A tyrosine just past a short loop sat in the middle of the site studied here, on an archaeal phosphoribosyl-ATP pyrophosphatase. The binder was an antibody Fv, numbered sequentially along each chain. All structures and binding outcomes below were computed by a predictive model, and none was measured in an assay.

Target sequence: MDLNILEELEEVIKDRKINPKEGSYVSGLINNENDILEKIGEECTELLISAKDNKNLDHEAADLIFHIMVLYANKDREFNKVLQELRERRD

Starting binder: VH: QVHLVQSGAEVKEPGSSVTVSCKASGGSLSSYAYSWVRQAPGQGLEWMGGILLKLGKITSAQRFQGRVTFTADESTTTVYMDLSSLRSDDTAVYYCARGFDFPGPPLQRNVNVAFFSWGQGTLVTVSS VL: EIVMTQSPATLSLSSGERATLSCRASRSVRHKLAWYQQKPGQAPRLLIYDARIRNTGFSARFAGSGSGTEFTLTISSLQSEDSAIYYCQQYDPDSPITFGQGTKVEIK

Backbone model:
């Protein structure tokens, strides 16, 4: 399981917040909480649909995870806190 | 910032072929889908197809299948559209376009995106 | 192929009025709908994507709404620089990309 991609994506997301780049999807989204929340709702719906029709499941799941990571960066929270929450449930 | 810079205007005879180039200055090719959209004088926008190199996907709109070819040269960050068997109703401005920049490996699975970046357009005139 | 139908073809309004542009898809495109603004001699500019999200560089006067088959672009207080042709585009992953035929917005 390659979890390094989560760390890599988080670093780029943080960079696009601090150093805005024209044409960056993240830079255009990162400072509007309501837009991020709407994307999460939409991607959640797409995931449910993809689970029922067995099409694009990996794509929609990845899109949802990605937008949750954008929300965390918007809130200045480390995404690792999600992983820590899961870890604590095993303890 | 990706700047899409296209080759210059061309005047062509019916039955000939044209190649339009699109250099993606400040961008990359392999992880992003690049599309071609044309616009005949006084008319709307028409998607022609596109290429997504990383997944080996090349898609053409049905009406252009058999006449259009999309290629890319990663060493020069340039994509190409070749249109053959030209006729007078192929006279149009041809645009290259691509979506937003995404961090890390792009989440694109096909050529179906909204187009944030557009080239300046290339007028191709096919004499009537 | 998903047919995108825009209405009206032309919208002539006075400065400060509210413009409402419609885009209908022949079948559901969910939220995969973009709006573009195009001025004479220029490439289209992305205005709205995912039906509702306004691209940076456009005034909050522009708002997108809708999902499925019915979509609306609203300009709340029309300004002279808003005179342009507006196109909708669907990018549902299961269908070839198509555009609507455009709505021309004119300022009287």
């Amino acid at each position: 399981m390659d979890l390094n991609i989560l760390e890599e994506l988080e670093e780029v997301i943080k960079d696009r917040k601090i150093n805005p780049k024209e044409g960056s999807y993240v830079s255009g989204l990162i400072n509007n909480e309501n837009d991020i929340l709407e994307k999460i709702g939409e991607e959640c719906t797409e995931l449910l649909i993809s689970a029922k029709d067995n099409k694009n499941l990996d794509h929609e799941a990845a899109d949802l995870i990605f937008h949750i990571m954008v929300l965390y960066a918007n809130k200045d929270r480390e995404f690792n806190k999600v992983l820590q929450e899961l870890r604590e449930r095993r303890d | 910032q990706v700047h899409l810079v296209q080759s210059g205007a061309e005047v062509k005879e019916p039955g000939s072929s044209v190649t339009v180039s699109c250099k993606a200055s400040g961008g990359s090719l392999s992880s992003y889908a690049y599309s071609w959209v044309r616009q005949a004088p006084g008319q709307g926008l028409e998607w022609m197809g596109g290429i997504l190199l990383k997944l080996g996907k090349i898609t053409s709109a049905q009406r252009f299948q058999g006449r259009v070819t999309f290629t890319a040269d990663e060493s020069t960050t340039t994509v190409y559209m070749d249109l053959s068997s030209l006729r007078s109703d192929d006279t149009a401005v041809y645009y290259c376009a691509r979506g937003f920049d995404f961090p890390g490996p792009p989440l694109q699975r096909n050529v179906n995106v909204a187009f944030f970046s557009w080239g300046q357009g290339t007028l191709v005139t096919v004499s009537s | 192929e998903i047919v995108m139908t825009q209405s009206p073809a032309t919208l002539s309004l006075s400065s400060g009025e509210r413009a409402t542009l419609s885009c209908r898809a022949s079948r559901s495109v969910r939220h995969k709908l973009a709006w573009y603004q195009q001025k004479p001699g220029q490439a289209p500019r992305l205005l709205i994507y995912d039906a509702r999200i306004r691209n940076t560089g456009f005034s909050a006067r522009f708002a997108g709404s809708g999902s499925g088959t019915e979509f609306t672009l609203t300009i709340s207080s029309l300004q002279s620089e808003d005179s342009a042709i507006y196109y909708c585009q669907q990018y549902d992953p299961d269908s070839p990309i198509t555009f609507g035929q455009g709505t021309k917005v004119e300022i009287k």

At the start, heavy-chain CDR-H3 lay against that tyrosine, target Y25, and reached target V12, H59 and F66. The light-chain loops faced a charged helix bearing target K39, E42 and E46. Each variant was built on the best design so far, called the template, and compared with it.

On the matter of H to W at light-chain position 31, predicted binding was about the same. Histidine had rested against target E42 and E46. Tryptophan kept those contacts, reached T45 and hydrogen-bonded to E42, but this brought no clear benefit, and the template stood.

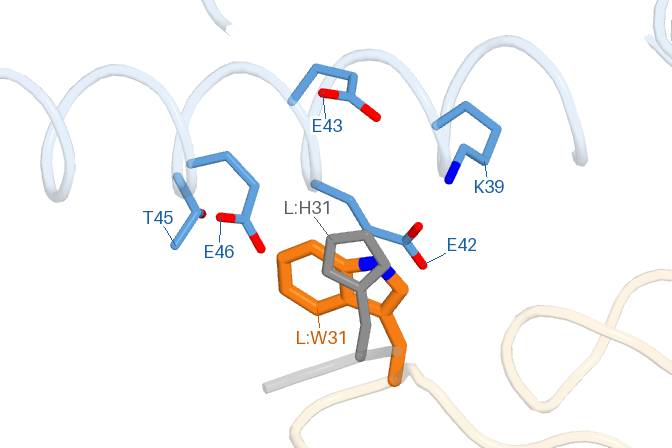
H to W at light-chain position 31 near target E42, T45 and E46, with the old side chain gray, the new one orange and target residues blue. Here and below, any dashes link polar atoms that lie close in one sampled model; the text counts only contacts that most of the models share.

Adding P to S at heavy-chain position 106 made predicted binding tighter. Proline had no steady contact, serine only grazed target H59, and heavy-chain Q1 left target E22. These contacts did not explain the gain, although removing the proline ring may have let the loop settle differently. This variant became the template.

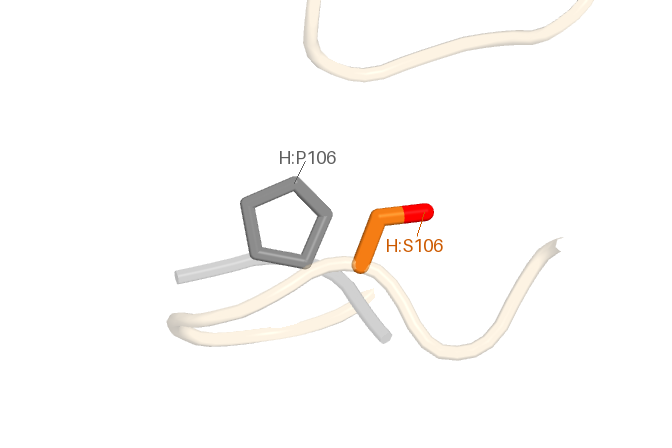
P to S at heavy-chain position 106, with no target residue close enough to draw.

The variant with D to G at heavy-chain position 101 showed greatly reduced predicted binding. Aspartate had formed a salt bridge with target K21, while its backbone hydrogen-bonded to the backbones of G23 and Y25. With glycine, the binder could not be placed reliably. The aspartate may have helped hold this stretch of CDR-H3 in position, and it was retained.

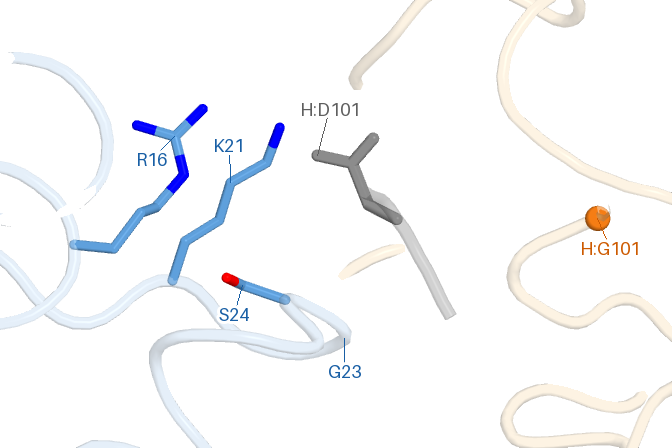
D to G at heavy-chain position 101, laid onto the earlier design's pose, near target R16, K21, G23 and S24.

The form with I to V at light-chain position 53 was predicted to grip the target far less tightly. Isoleucine had lain against target D35 and K39, and the valine variant had no dependable docking arrangement. Valine is one carbon smaller, so a close fit probably mattered here. The substitution was dropped.

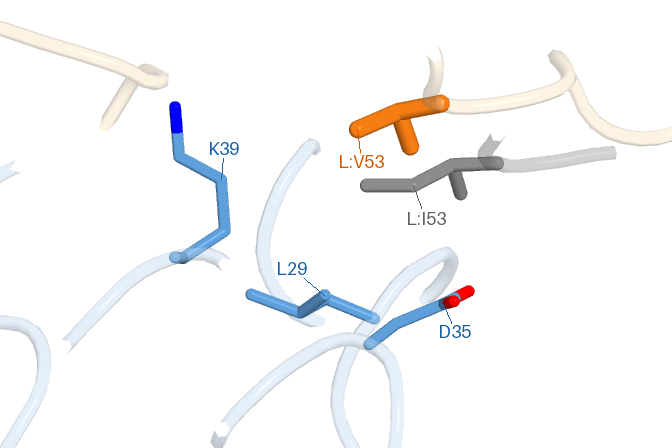
I to V at light-chain position 53 near target L29, D35 and K39.

Under D to S at heavy-chain position 101 and F to I at heavy-chain position 102, predicted binding was severely impaired. The template's links from these residues to target K21, G23 and Y25 gave way to an uncertain placement. The result echoed the earlier loss of the aspartate, but blame could not be divided, and neither substitution was kept.

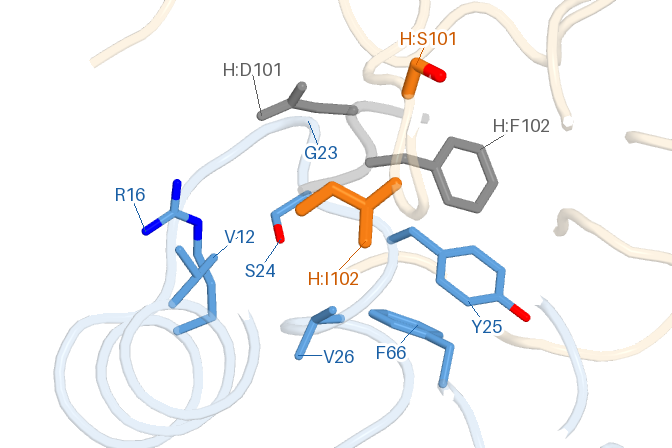
D to S at heavy-chain position 101 and F to I at 102 near target R16, G23, Y25 and F66.

The variant with R to S at light-chain position 52 was predicted to bind much less tightly than the template. This CDR-L2 arginine had formed a salt bridge with target E38, and no trustworthy complex emerged without it. Serine is short and uncharged, so the likely cause was the loss of that pairing. Arginine stayed.

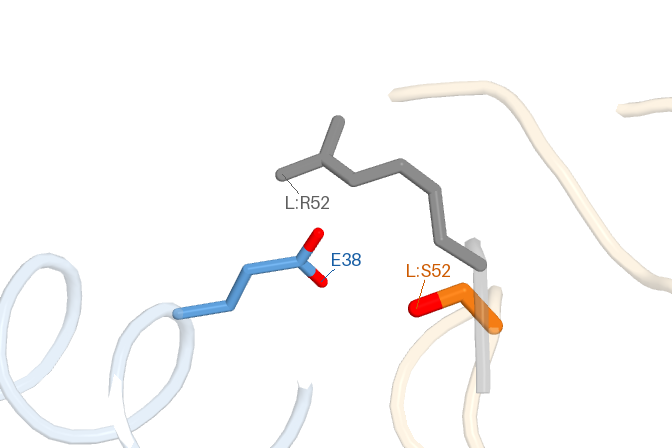
R to S at light-chain position 52 near target E38.

With D to E at light-chain position 50, predicted binding improved. Both acids formed a salt bridge with target K39, and both sat close to the like-charged E42. Elsewhere, heavy-chain F102 gained packing on target V12 and heavy-chain P103 on L9. The longer side chain may have preserved the bridge while letting CDR-H3 seat better. This became the template.

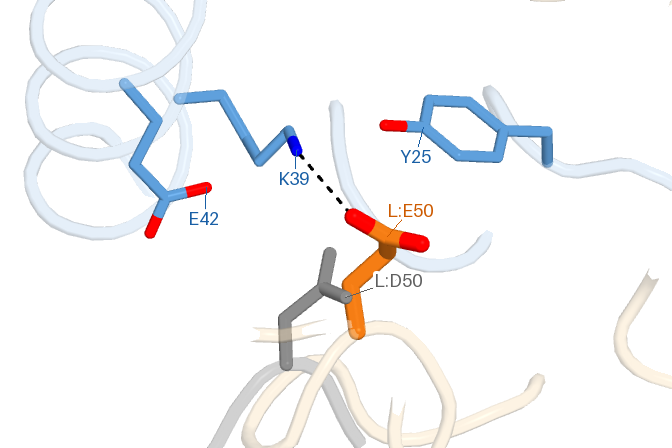
D to E at light-chain position 50 near target Y25, K39 and E42.

Introducing F to H at heavy-chain position 102 weakened predicted binding. Phenylalanine had nestled against target L9 and V12, whereas histidine lay on Y25 and F66 in a shifted complex. Heavy-chain D101 regained its bridge to target K21, but heavy-chain P103 left L9. The more polar ring probably suited the hydrophobic patch poorly, and it was not adopted.

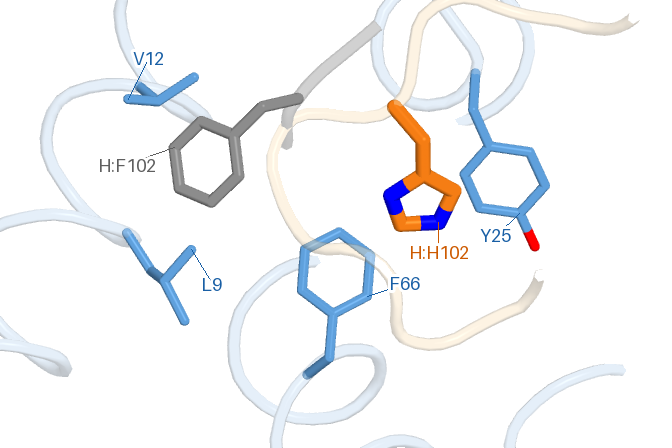
F to H at heavy-chain position 102 near target L9, V12, Y25 and F66.

The variant with Y to G at light-chain position 49 and I to V at light-chain position 53 showed sharply reduced predicted binding. The framework tyrosine had packed against target Y25 and hydrogen-bonded to its backbone, while glycine made no lasting contact. Valine kept target G28 and L29 but traded K39 for Y25. Because valine had already fared badly alone, the cost of losing the tyrosine remained unclear. Both were discarded.

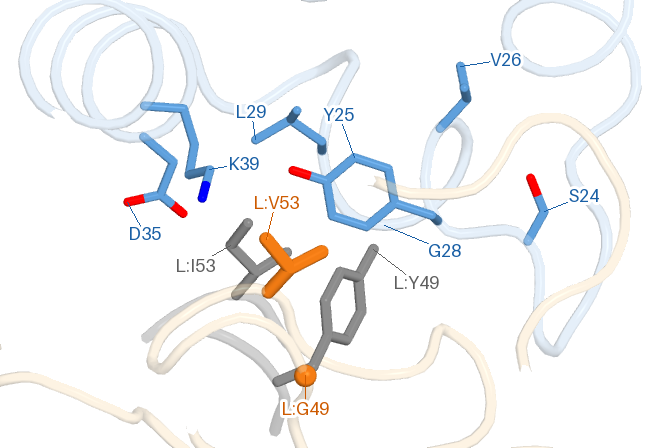
Y to G at light-chain position 49 and I to V at 53 near target Y25, G28, L29 and K39.

The form with S to R at heavy-chain position 106 was expected to grip about as tightly. In this template, serine touched target H59 and hydrogen-bonded to D63 through both backbone and side chain. Arginine kept the backbone bond and the H59 contact, and hydrogen-bonded to H59 in place of the side-chain bond to D63. The exchange appeared even, and serine remained.

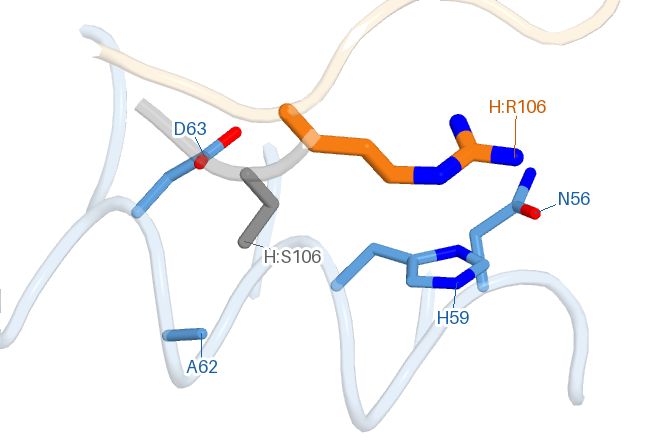
S to R at heavy-chain position 106 near target H59 and D63.

Under F to Y at heavy-chain position 102 and S to I at heavy-chain position 106, modelled binding was badly impaired. Tyrosine kept target V12 and made a backbone hydrogen bond to R16, but lost L9. Isoleucine only brushed target D63 and F66, without the serine's hydrogen bonds. Either loss could have been responsible, and the pair was set aside.

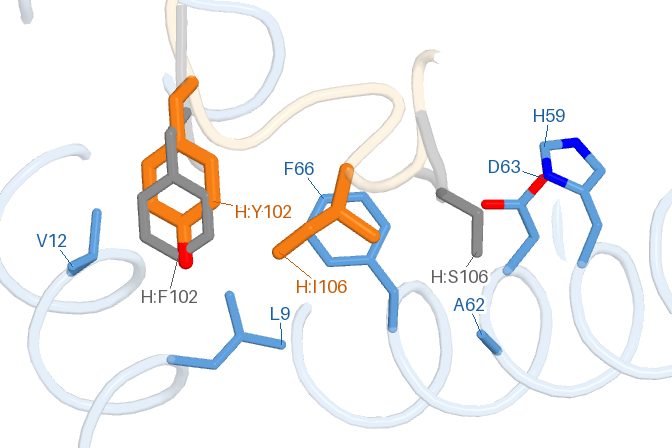
F to Y at heavy-chain position 102 and S to I at 106 near target L9, V12, D63 and F66.

The variant with S to G at heavy-chain position 106 and L to N at heavy-chain position 107 was predicted to bind less tightly than the template. Glycine skimmed target H59 and D63 without hydrogen bonds, and asparagine lost the leucine's faint touch on H59. Heavy-chain F116 also left target Y25. Together the substitutions may have loosened the loop, and neither was carried forward.

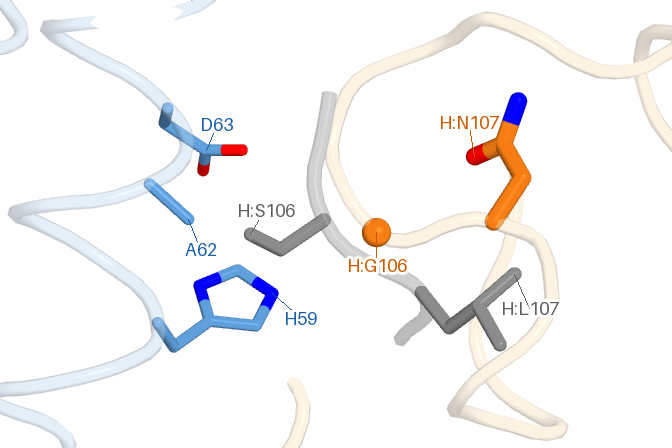
S to G at heavy-chain position 106 and L to N at 107 near target H59 and D63.

With R to T at heavy-chain position 109 and F to Y at heavy-chain position 116, predicted binding suffered greatly. Position 109 only grazed target N56 in either form. Phenylalanine had covered target G23, S24 and Y25, whereas tyrosine lay on E22 and G23 and hydrogen-bonded to the G23 backbone. Light-chain Y49 also lost its bond to target Y25. The added hydroxyl may have displaced the ring, but it was not tested alone. The template stood.

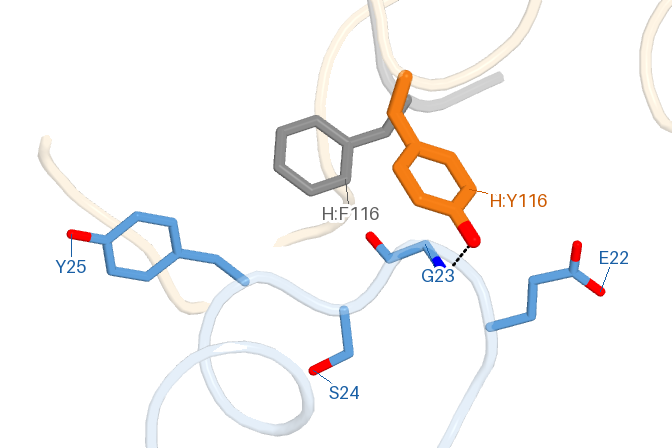
F to Y at heavy-chain position 116 near target E22, G23, S24 and Y25.

Adding P to F at heavy-chain position 105 made predicted binding much weaker. Proline had fitted against target Y25 and F66, but the larger phenylalanine found no stable contact, and neighbouring heavy-chain S106 lost its backbone bond to target D63. Proline probably supplied both a compact surface and the loop's shape, and it was kept.

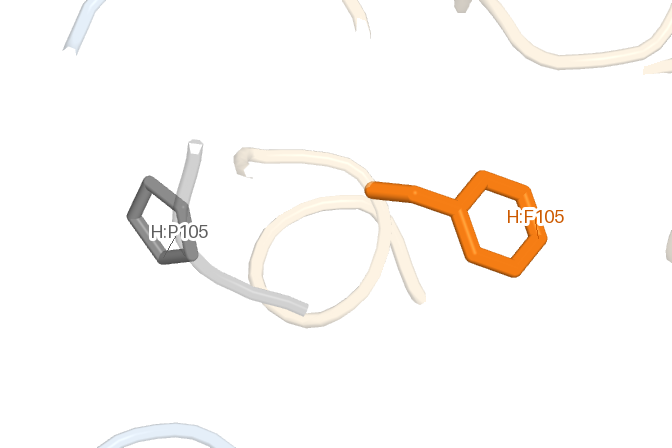
P to F at heavy-chain position 105, with the old binder laid onto the new pose and no target residue close enough to draw.

The variant with F to P at heavy-chain position 100 and R to N at light-chain position 30 showed improved predicted binding. Phenylalanine's packing on target Y25 gave way to light contact with G23 and Y25, and arginine's salt bridge to target E46 became a faint touch. These thinner contacts did not account for the gain. Proline may have stiffened CDR-H3, but neither substitution could be credited separately. Both entered the template.

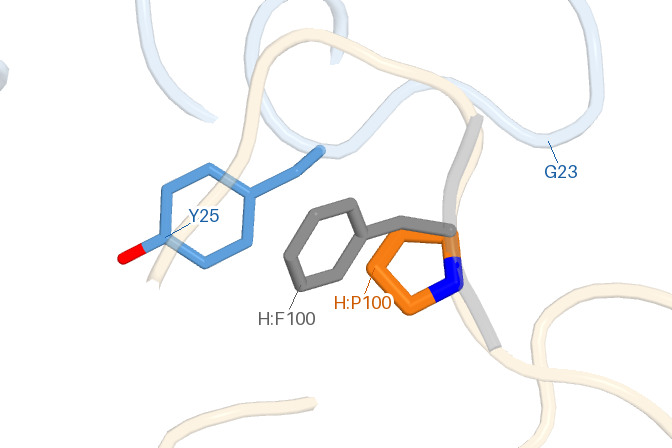
F to P at heavy-chain position 100 near target G23 and Y25.

The form with F to H at heavy-chain position 102 and H to S at light-chain position 31 was predicted to grip far less tightly. The new histidine again sat on target Y25 and F66, away from L9 and V12. Light-chain H31 had hydrogen-bonded to target K39 and leaned on E42, while serine bonded only to E42. The pair was not kept.

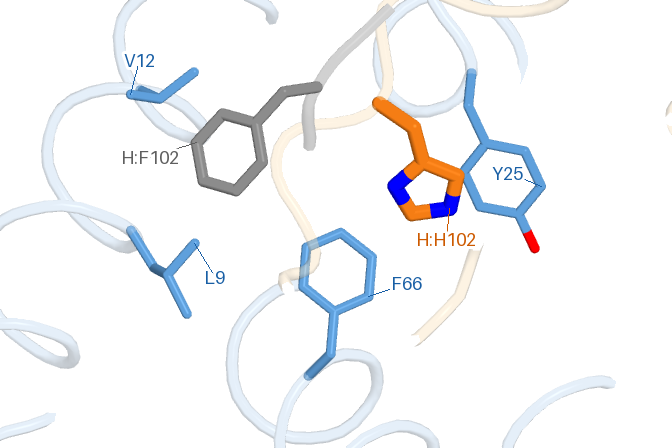
F to H at heavy-chain position 102 near target L9, V12, Y25 and F66.

Under F to H at heavy-chain position 102 alone, predicted binding was heavily impaired. Histidine gave up the packing on target L9 and V12 and merely brushed R16. This substitution was therefore enough for a large loss without the light-chain change, again suggesting that the patch favored a nonpolar ring. Phenylalanine stayed.

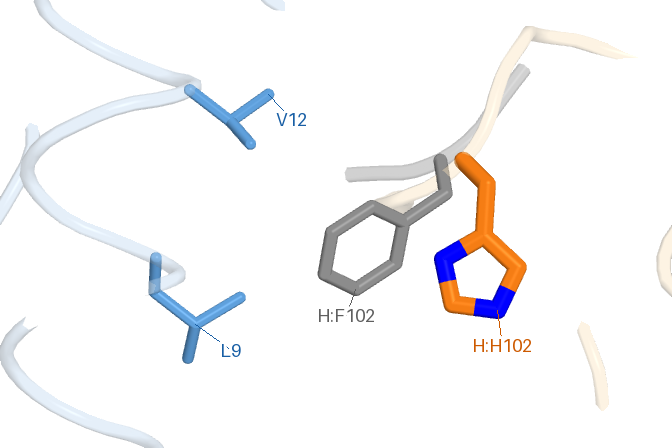
F to H at heavy-chain position 102 near target L9 and V12.

The best design overall carried F to P at heavy-chain position 100, P to S at heavy-chain position 106, R to N at light-chain position 30 and D to E at light-chain position 50. It was predicted to bind far better than the start, with moderate confidence in the modelled interface.

Final binder: VH: QVHLVQSGAEVKEPGSSVTVSCKASGGSLSSYAYSWVRQAPGQGLEWMGGILLKLGKITSAQRFQGRVTFTADESTTTVYMDLSSLRSDDTAVYYCARGPDFPGPSLQRNVNVAFFSWGQGTLVTVSS VL: EIVMTQSPATLSLSSGERATLSCRASRSVNHKLAWYQQKPGQAPRLLIYEARIRNTGFSARFAGSGSGTEFTLTISSLQSEDSAIYYCQQYDPDSPITFGQGTKVEIK

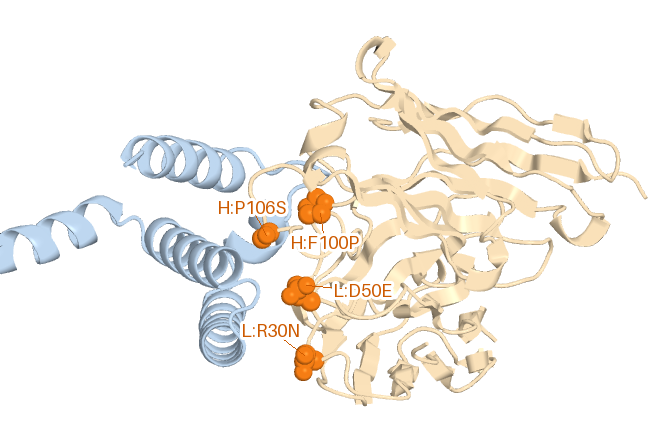
The whole final complex, with the target pale blue, the binder pale orange and side chains that differ from the start as orange spheres.

On the heavy-chain side, the predictions favored nonpolar cover for target L9, V12 and F66 from F102 and P103, with compact P105 against target Y25. They favored aspartate at heavy-chain position 101, backbone-bonded to target G23, although its bridge to K21 was absent from the best design. Near target H59 and D63, polar serine or arginine served about equally at heavy-chain position 106. Heavy-chain F116 and light-chain Y49 also lay against target Y25, but their replacements were tested only in pairs.

On the light-chain side, the predictions favored positive R52 opposite target E38, glutamate over aspartate at position 50 opposite target K39, and the full bulk of I53 against target G28, L29, D35 and K39. The salt bridge to target E46 appeared dispensable, and tryptophan at light-chain position 31 added nothing clear. The substitutions to avoid, each predicted to weaken binding on its own, were glycine at heavy-chain 101, histidine at heavy-chain 102, phenylalanine at heavy-chain 105, serine at light-chain 52 and valine at light-chain 53.